# Designing an antibody against a Paramecium OTU domain protein

The target is an OTU domain-containing protein from Paramecium, possibly just one domain of it. The site of interest is a mostly helical surface bordered by loops.

Target sequence: MIDVKGDGNCLFRCVALALQGTQNTHHDFRLMCANIIQENQTLFKDKIHQGMLKQYDPQKDVFQQYVQQVQNGQIMGGLIELQALSLGLNVEFNVEGIGNKLLDIGLSHNPKKQIELCRIKNDKYKDGHYMFKKIHKIKKKK

Starting antibody Fv: VH: EVQLVESGGGLVQPKGSLKLSCAASGFNFYVMSMNWVRQAPGKGLEWVARIRTKEENYVTYYADSVKDRFTISRDDSQSMLYLQMNNLKTEDTAMYYCVRNQIFYWGQGTSVTVSS VL: DIQMTQSPASLSASVGETVTITCRASGNIYSKLAWFQQKQGKSPQLLVYNANILLDGVPSRFSGSGSGTQYSLKINSLQPEDFGSYYCQHSNSYPATFGGGTKLEIK

Backbone model:
Amino acid sequence: MIDVKGDGNCLFRCVALALQGTQNTHHDFRLMCANIIQENQTLFKDKIHQGMLKQYDPQKDVFQQYVQQVQNGQIMGGLIELQALSLGLNVEFNVEGIGNKLLDIGLSHNPKKQIELCRIKNDKYKDGHYMFKKIHKIKKKK
Amino acid sequence: EVQLVESGGGLVQPKGSLKLSCAASGFNFYVMSMNWVRQAPGKGLEWVARIRTKEENYVTYYADSVKDRFTISRDDSQSMLYLQMNNLKTEDTAMYYCVRNQIFYWGQGTSVTVSS
Amino acid sequence: DIQMTQSPASLSASVGETVTITCRASGNIYSKLAWFQQKQGKSPQLLVYNANILLDGVPSRFSGSGSGTQYSLKINSLQPEDFGSYYCQHSNSYPATFGGGTKLEIK
Repeated sequence: MIDVKGDGNCLFRCVALALQGTQNTHHDFRLMCANIIQENQTLFKDKIHQGMLKQYDPQKDVFQQYVQQVQNGQIMGGLIELQALSLGLNVEFNVEGIGNKLLDIGLSHNPKKQIELCRIKNDKYKDGHYMFKKIHKIKKKK
Repeated sequence: EVQLVESGGGLVQPKGSLKLSCAASGFNFYVMSMNWVRQAPGKGLEWVARIRTKEENYVTYYADSVKDRFTISRDDSQSMLYLQMNNLKTEDTAMYYCVRNQIFYWGQGTSVTVSS
Repeated sequence: DIQMTQSPASLSASVGETVTITCRASGNIYSKLAWFQQKQGKSPQLLVYNANILLDGVPSRFSGSGSGTQYSLKINSLQPEDFGSYYCQHSNSYPATFGGGTKLEIK
């Protein structure tokens, strides 16, 4: 497992590390993530609620606020962001938690690669932290 | 790695037609809105057209300067973006850029010259 | 439609000076504003998005600020590689219009 900087961008740093060998391009993946959510609203709108916002402005649409908060770094990233990244990058995510629970996350119909992550939650990372495990090609079944 | 490669530019006479293409790779094209942006020689950037995703019904938008003359289209199965340009005018002379989103990835451009 | 008014249209400055470029939107764009740098003969490159977030690899002498309808790009301690053209663009609505540009020239 490879740890990444714990600055609220850890999900995107893991993706940058997996695909490009560096954490330095994590903003590119955050921007792409926000754009995919915005441009595919029917896939995401029902999954987004007011309680997910870090700041709520009652004069603005909840969905648009969510997208902006993902784009500007207020939202650290979670299931919705993994689903958007899966769709845009044509990948599947496997997320292992504490206690070896594995979650498969993907909206791409025909993913080419699988990115394995570990998510931890502890006193240091009360809201969770992602680490990169490995990436590999997806073999066709049968 | 993300790549956007424009083609189809060239020299064309006024009132003529030209079709630009943009080949996309390194990402799932069908979930991204796509744009054309142009820059006349020595001038600023002008957004030309946008096409949204299949999930957003392929809705299109055009700058007033090209409306009814230009048609943006896409082929998601081939990851191709197109710009059909009809009734061309000398003021359409520009470098034309394919842009994945309006702020992020730009192609190298293809040159269009409209001259007698 | 939202119109972007960028000023100044051109700016002369010496290496080591600090400059500020401004964009005014005709309506609230809710900080959905980007700044691009374009060097001669090249495609524009993103510097700042969401008004104030620098892309990784952009020197810290660049900073963006503003909200509502008023936005600025500030460049501290100009370097020779900073000369070129600068554009703002909003992404609040369609069309996603550009400012008219600012040509930053050596004095």

Numbering runs sequentially along each chain. Every structure and outcome here is a computed prediction, with no experiment behind it. Each design is compared with the template, the best design so far.

## Light Y49R + L55V

What happens when framework Tyr49 and CDR-L2 Leu55 change together? The starting antibody has no reliable pose, so their contacts are unknown. The design ranks worse and is dropped. Its own placement is also uncertain, leaving no structural explanation.

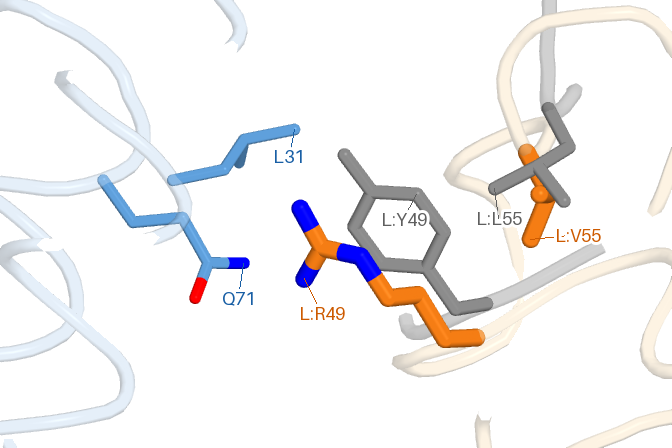
Light Y49R + L55V near target Leu31 and Gln71, with old side chains gray, new ones orange and the target blue. Throughout, dashed lines are the polar contacts of just the one model drawn; the text goes by what most predictions agree on, which may be fewer bonds.

## Light D56N

Does the charge of Asp56 in CDR-L2 matter? Its contacts, too, are unknown. The design comes out far ahead in the prediction and becomes the template. A pose emerges, with Asn56 against target Thr25. Removing the negative charge may ease repulsion from nearby target Asp28.

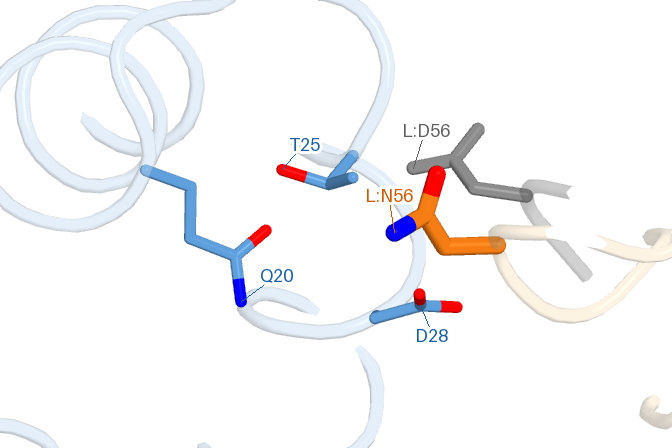
Light D56N with target Gln20, Thr25 and Asp28.

## Heavy Y30W + R52G

How does a larger ring combine with a deleted side chain? Tyr30 grazes target Leu87, Ser108 and His109, while Arg52 forms a salt bridge with target Glu39 and hydrogen-bonds to the Gln38 backbone. The predicted effect is negative. Trp30 rests on Leu87, Gly52 makes no lasting contact, and the pose shifts. Heavy Val31, Thr53 and Glu56 lose contacts, which may explain the decline.

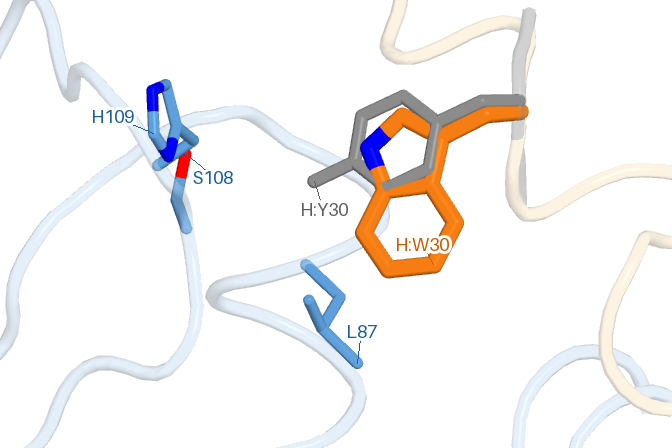
Heavy Y30W with target Leu87, Ser108 and His109.

## Heavy V31T

What does swapping a methyl for a hydroxyl do? Val31 in CDR-H1 lies against target Ile36 and Leu87, and its backbone hydrogen-bonds to target Asn40. The design ranks far worse, with no dependable pose. Threonine has nearly valine's shape, so the likely cost is a polar group between hydrophobic side chains.

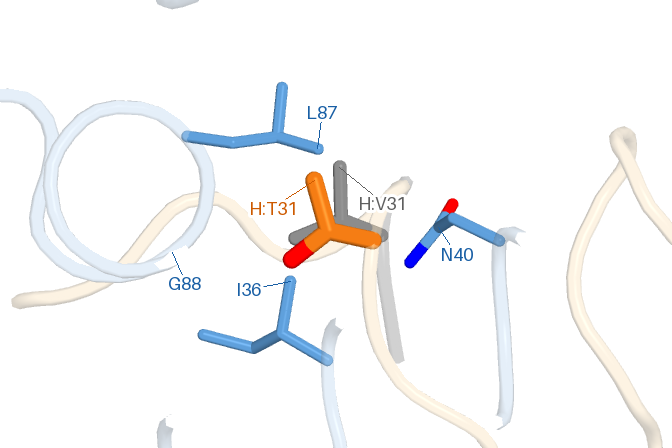
Heavy V31T with target Ile36, Asn40, Leu87 and Gly88.

## Heavy Y30R + E56R + I103G + light I53F

What follows from changes across several loops? Heavy Tyr30 skims the target, Glu56 lies along target Glu39 to Gln41 and bonds to the Gln41 and Thr42 backbone, and Ile103 has no stable partner. Light Ile53 meets target His27. This combination falls far behind in the prediction. The pose becomes uncertain, and no single mutation can be blamed.

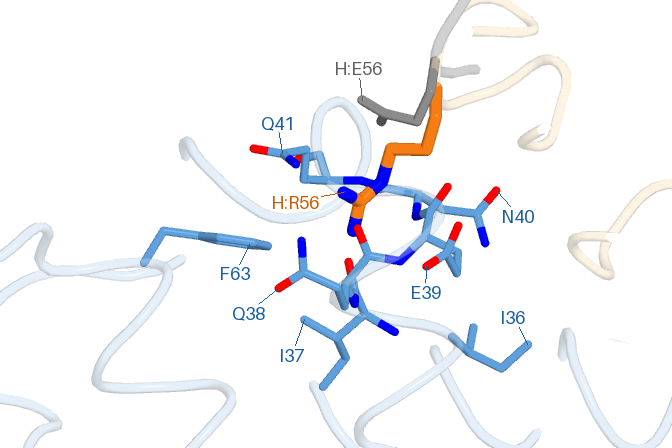
Heavy E56R near target Glu39, Asn40 and Gln41.

## Light Y30F

Does this CDR-L1 hydroxyl contribute? Light Tyr30 only brushes target Gln68. The ranking is about the same, so the template stays. Phe30 meets target Lys60 and heavy Ile103 reaches target Met32, but the hydroxyl seems dispensable.

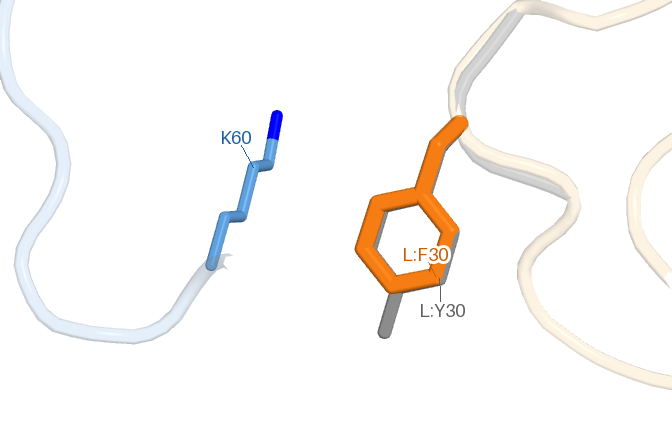
Light Y30F with target Lys60.

## Heavy T53L

How does leucine compare with threonine in CDR-H2? Thr53 hydrogen-bonds to target Asn40 and the Glu39 backbone. The design comes out behind in the prediction. Leu53 hardly reaches either residue, and heavy Glu55 and Glu56 lose contacts too. Despite new bonds from CDR-H1, this spot appears to suit a small polar side chain.

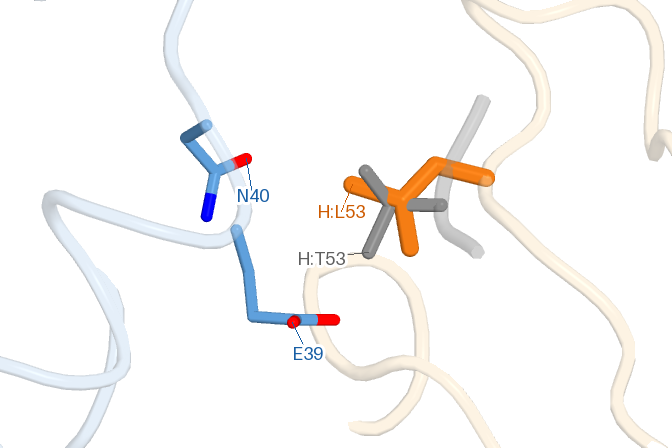
Heavy T53L with target Glu39 and Asn40.

## Heavy Y30F + R52N + light I53Y + L55Y

What do new rings and a shorter residue 52 bring? Heavy Tyr30 skims target His109, and Arg52 pairs with target Glu39. Light Ile53 contacts target His27, and Leu55 grazes target Asp28. The predicted effect is neutral. Phe30, Tyr53 and Tyr55 lie against His109, His27 and Asp28 respectively, while Asn52 disengages. Either the rings offset the lost salt bridge, or it contributes little.

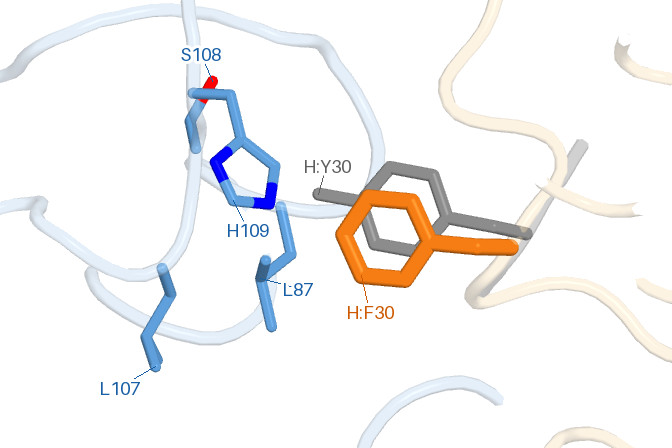
Heavy Y30F with target Leu87, Leu107, Ser108 and His109.

## Heavy Y30Q + V31A + S33H + light Y30L

How does the antibody respond to a reworked CDR-H1? Heavy Val31 contacts target Ile36 and Leu87, Ser33 hydrogen-bonds to target Glu39, and both Tyr30 residues are peripheral. The predicted effect is strongly negative, and no clear pose remains. Alanine may underfill valine's space, or histidine may crowd Glu39.

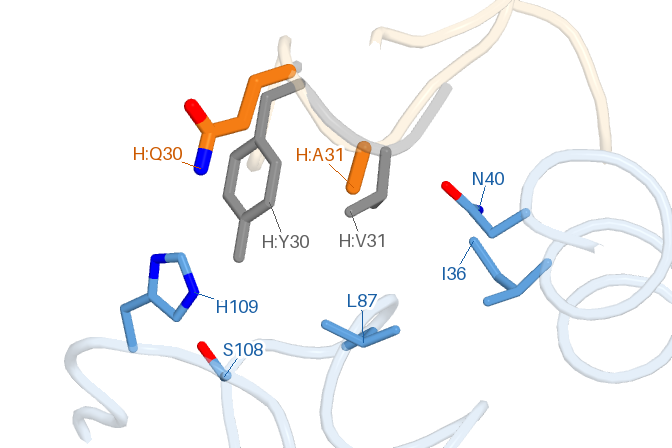
Heavy V31A + Y30Q near target Ile36, Asn40, Leu87 and His109.

## Heavy E55N + light Y49F

What is the effect of trimming these side chains? Heavy Glu55 touches target Leu43 and bonds through its backbone to Thr42. Light Tyr49 contacts target His27, Asp28 and Leu31, hydrogen-bonding to the first two. The design ranks about level with the template. Asn55 adds a bond to target Asn40, while Phe49 keeps only Leu31, so gain and loss may cancel.

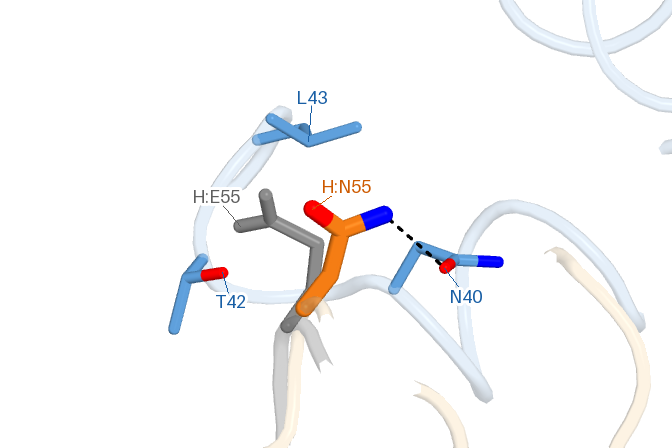
Heavy E55N with target Asn40, Thr42 and Leu43.

## Heavy Y30N + V31N + S33N + light Y49M

How do three asparagines and a methionine fare? Heavy Tyr30, Val31 and Ser33 face target His109, Ile36 and Glu39 respectively, and light Tyr49 bonds to target His27 and Asp28. The design ranks far worse and has no settled placement. Polarity at heavy position 31 is one suspect among several.

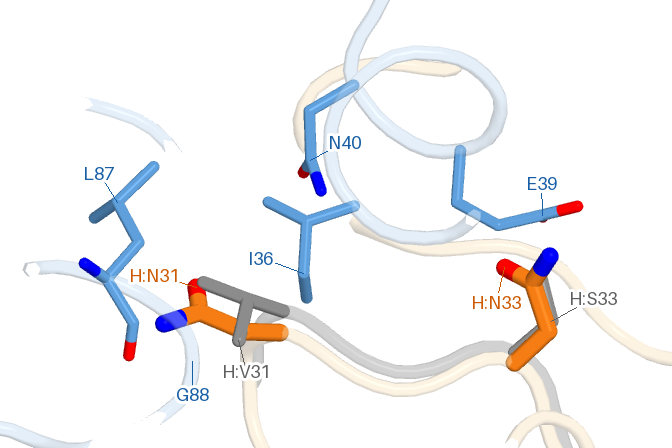
Heavy V31N + S33N near target Ile36, Glu39, Asn40 and Leu87.

## Heavy V31N

What does this asparagine do alone? It replaces the valine contacting target Ile36 and Leu87. The design lands far behind in the prediction, again without a trustworthy pose. This mutation could account for the previous result by itself, and it supports a preference for nonpolar contact here.

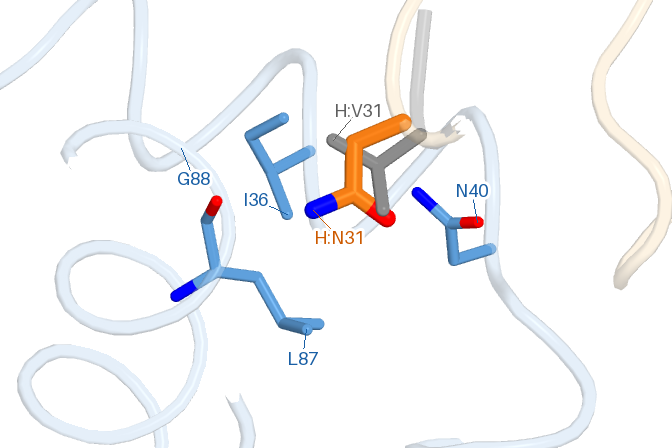
Heavy V31N near target Ile36, Asn40, Leu87 and Gly88.

## Heavy E55Q

Does the charge at heavy position 55 count? Glu55 touches target Leu43, with a backbone bond to Thr42. The ranking is essentially unchanged. Gln55 lies against target Asn40 and Leu43 without that bond, suggesting that the charge matters little.

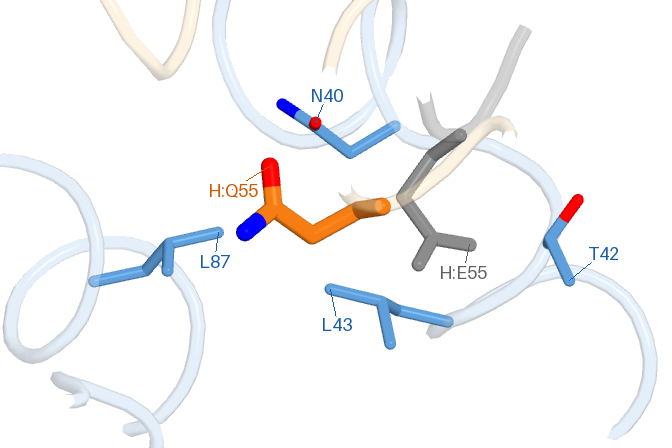
Heavy E55Q with target Asn40, Thr42, Leu43 and Leu87.

## Heavy V31R + S33Y + E56N + light Y30R

What does added bulk and positive charge do? Heavy Val31 meets target Ile36 and Leu87, Ser33 and Glu56 meet target Glu39, and light Tyr30 brushes target Gln68. The predicted effect is sharply negative, with the pose unresolved. Arginine probably suits valine's hydrophobic neighbors poorly, though the other mutations may contribute.

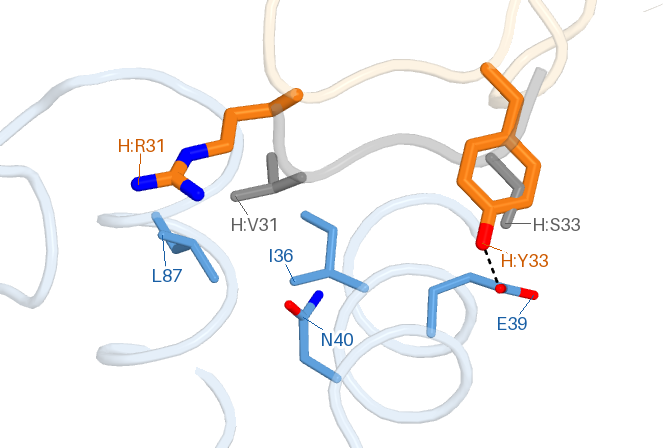
Heavy V31R + S33Y with target Ile36, Glu39, Asn40 and Leu87.

## Heavy N28V + R52Y

What happens when two polar contacts change at once? Asn28 bonds to the target Leu87 backbone and touches Asn90, while Arg52 pairs with target Glu39. The design ranks far worse, and its placement is unclear. Valine's side chain cannot hydrogen-bond, and tyrosine may fit badly. Since an earlier design holds level without Arg52, the lost salt bridge alone seems an insufficient reason.

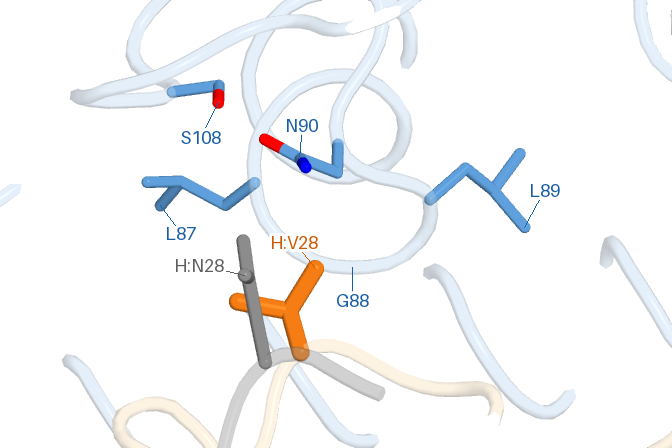
Heavy N28V with target Leu87, Asn90 and Ser108.

## Heavy S33A + I103P

How do alanine and proline behave here? Ser33 hydrogen-bonds to target Glu39, and Ile103 in CDR-H3 has no lasting contact. The design comes out ahead in the prediction and becomes the template.

Ala33 still touches Glu39, and Pro103 settles against target Leu31 and Met32. Heavy Asn101 and Gln102 gain bonds to target Asn35, although heavy Thr53 and Glu56 lose their bonds to target Asn40 and Thr42. Proline may hold CDR-H3 against the helix, but neither mutation is tested alone.

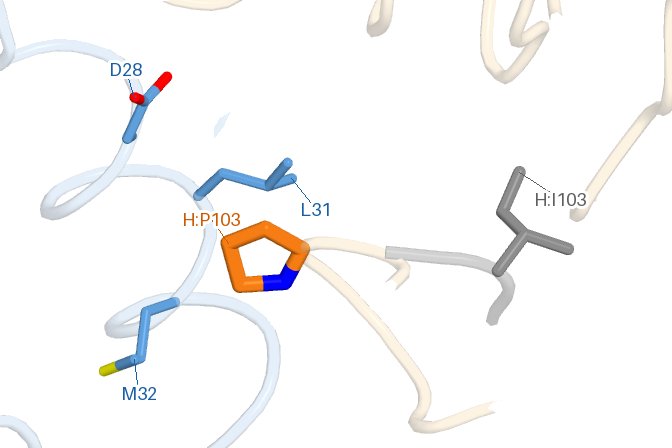
Heavy I103P with target Asp28, Leu31 and Met32.

## Heavy E55S + light Y30S + I53Y + N56H

What do two serines and two rings bring? Heavy Glu55 now touches target Asn40 and Leu43 and bonds to Thr42. Light Tyr30 has no steady partner, Ile53 meets target His27, and Asn56 meets target Thr25. The predicted effect is positive, and the mutations are kept.

Ser55 bonds to Thr42 and to the backbone of target Gln41 and Thr42. His56 keeps Thr25 and adds a backbone bond to target Asp28. Tyr53 stays against His27, and Ser30 remains free. The added bonds may explain the gain, but the credit cannot be divided.

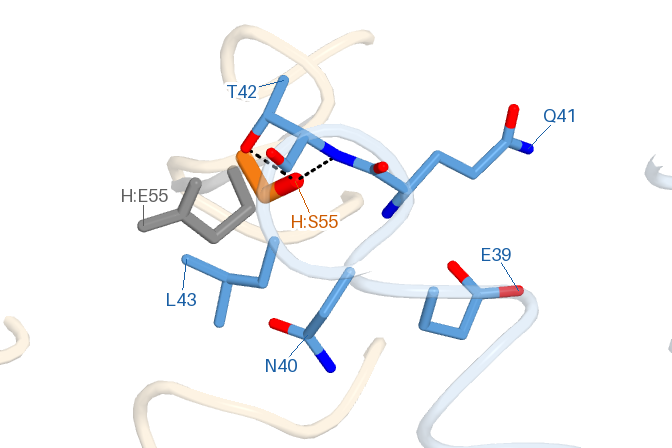
Heavy E55S with target Asn40, Gln41, Thr42 and Leu43.

## What the target asks of a binder

This last template is the best design overall. It carries heavy S33A + E55S + I103P and light Y30S + I53Y + D56H, ranks far better than the start, and has a confidently predicted interface.

Final sequence: VH: EVQLVESGGGLVQPKGSLKLSCAASGFNFYVMAMNWVRQAPGKGLEWVARIRTKSENYVTYYADSVKDRFTISRDDSQSMLYLQMNNLKTEDTAMYYCVRNQPFYWGQGTSVTVSS VL: DIQMTQSPASLSASVGETVTITCRASGNISSKLAWFQQKQGKSPQLLVYNANYLLHGVPSRFSGSGSGTQYSLKINSLQPEDFGSYYCQHSNSYPATFGGGTKLEIK

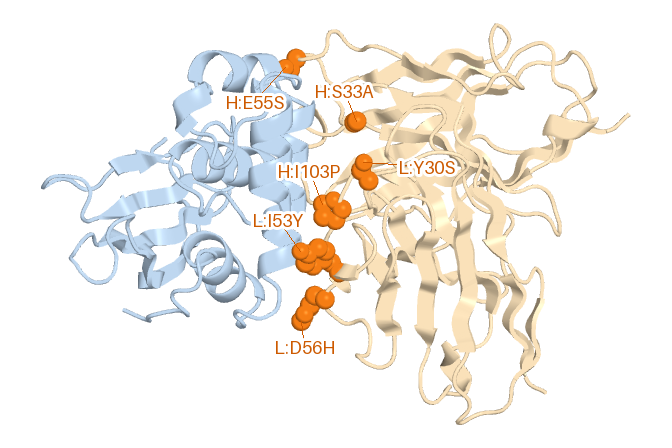
The final complex, with the target pale blue, the binder pale orange and side chains that differ from the start as orange spheres.

The predictions most clearly favor valine at heavy 31, against target Ile36 and Leu87, and an uncharged residue at light 56, beside target Thr25 and Asp28. They also favor small polar threonine at heavy 53, bonding to the target Glu39 backbone.

With less direct evidence, they favor small residues at heavy 33 and 55, proline at heavy 103 against target Leu31 and Met32, and asparagine at heavy 28 by the target Leu87 backbone. In the final model, heavy Arg50 and Arg52 pair with target Glu39, heavy Gln102 bonds to target Asn35, and light Tyr49 and Tyr53 cover target His27. Light 30 appears tolerant.

The changes to avoid, by these predictions, are polar residues at heavy 31, leucine at heavy 53, aspartate at light 56 and possibly bulk at heavy 33.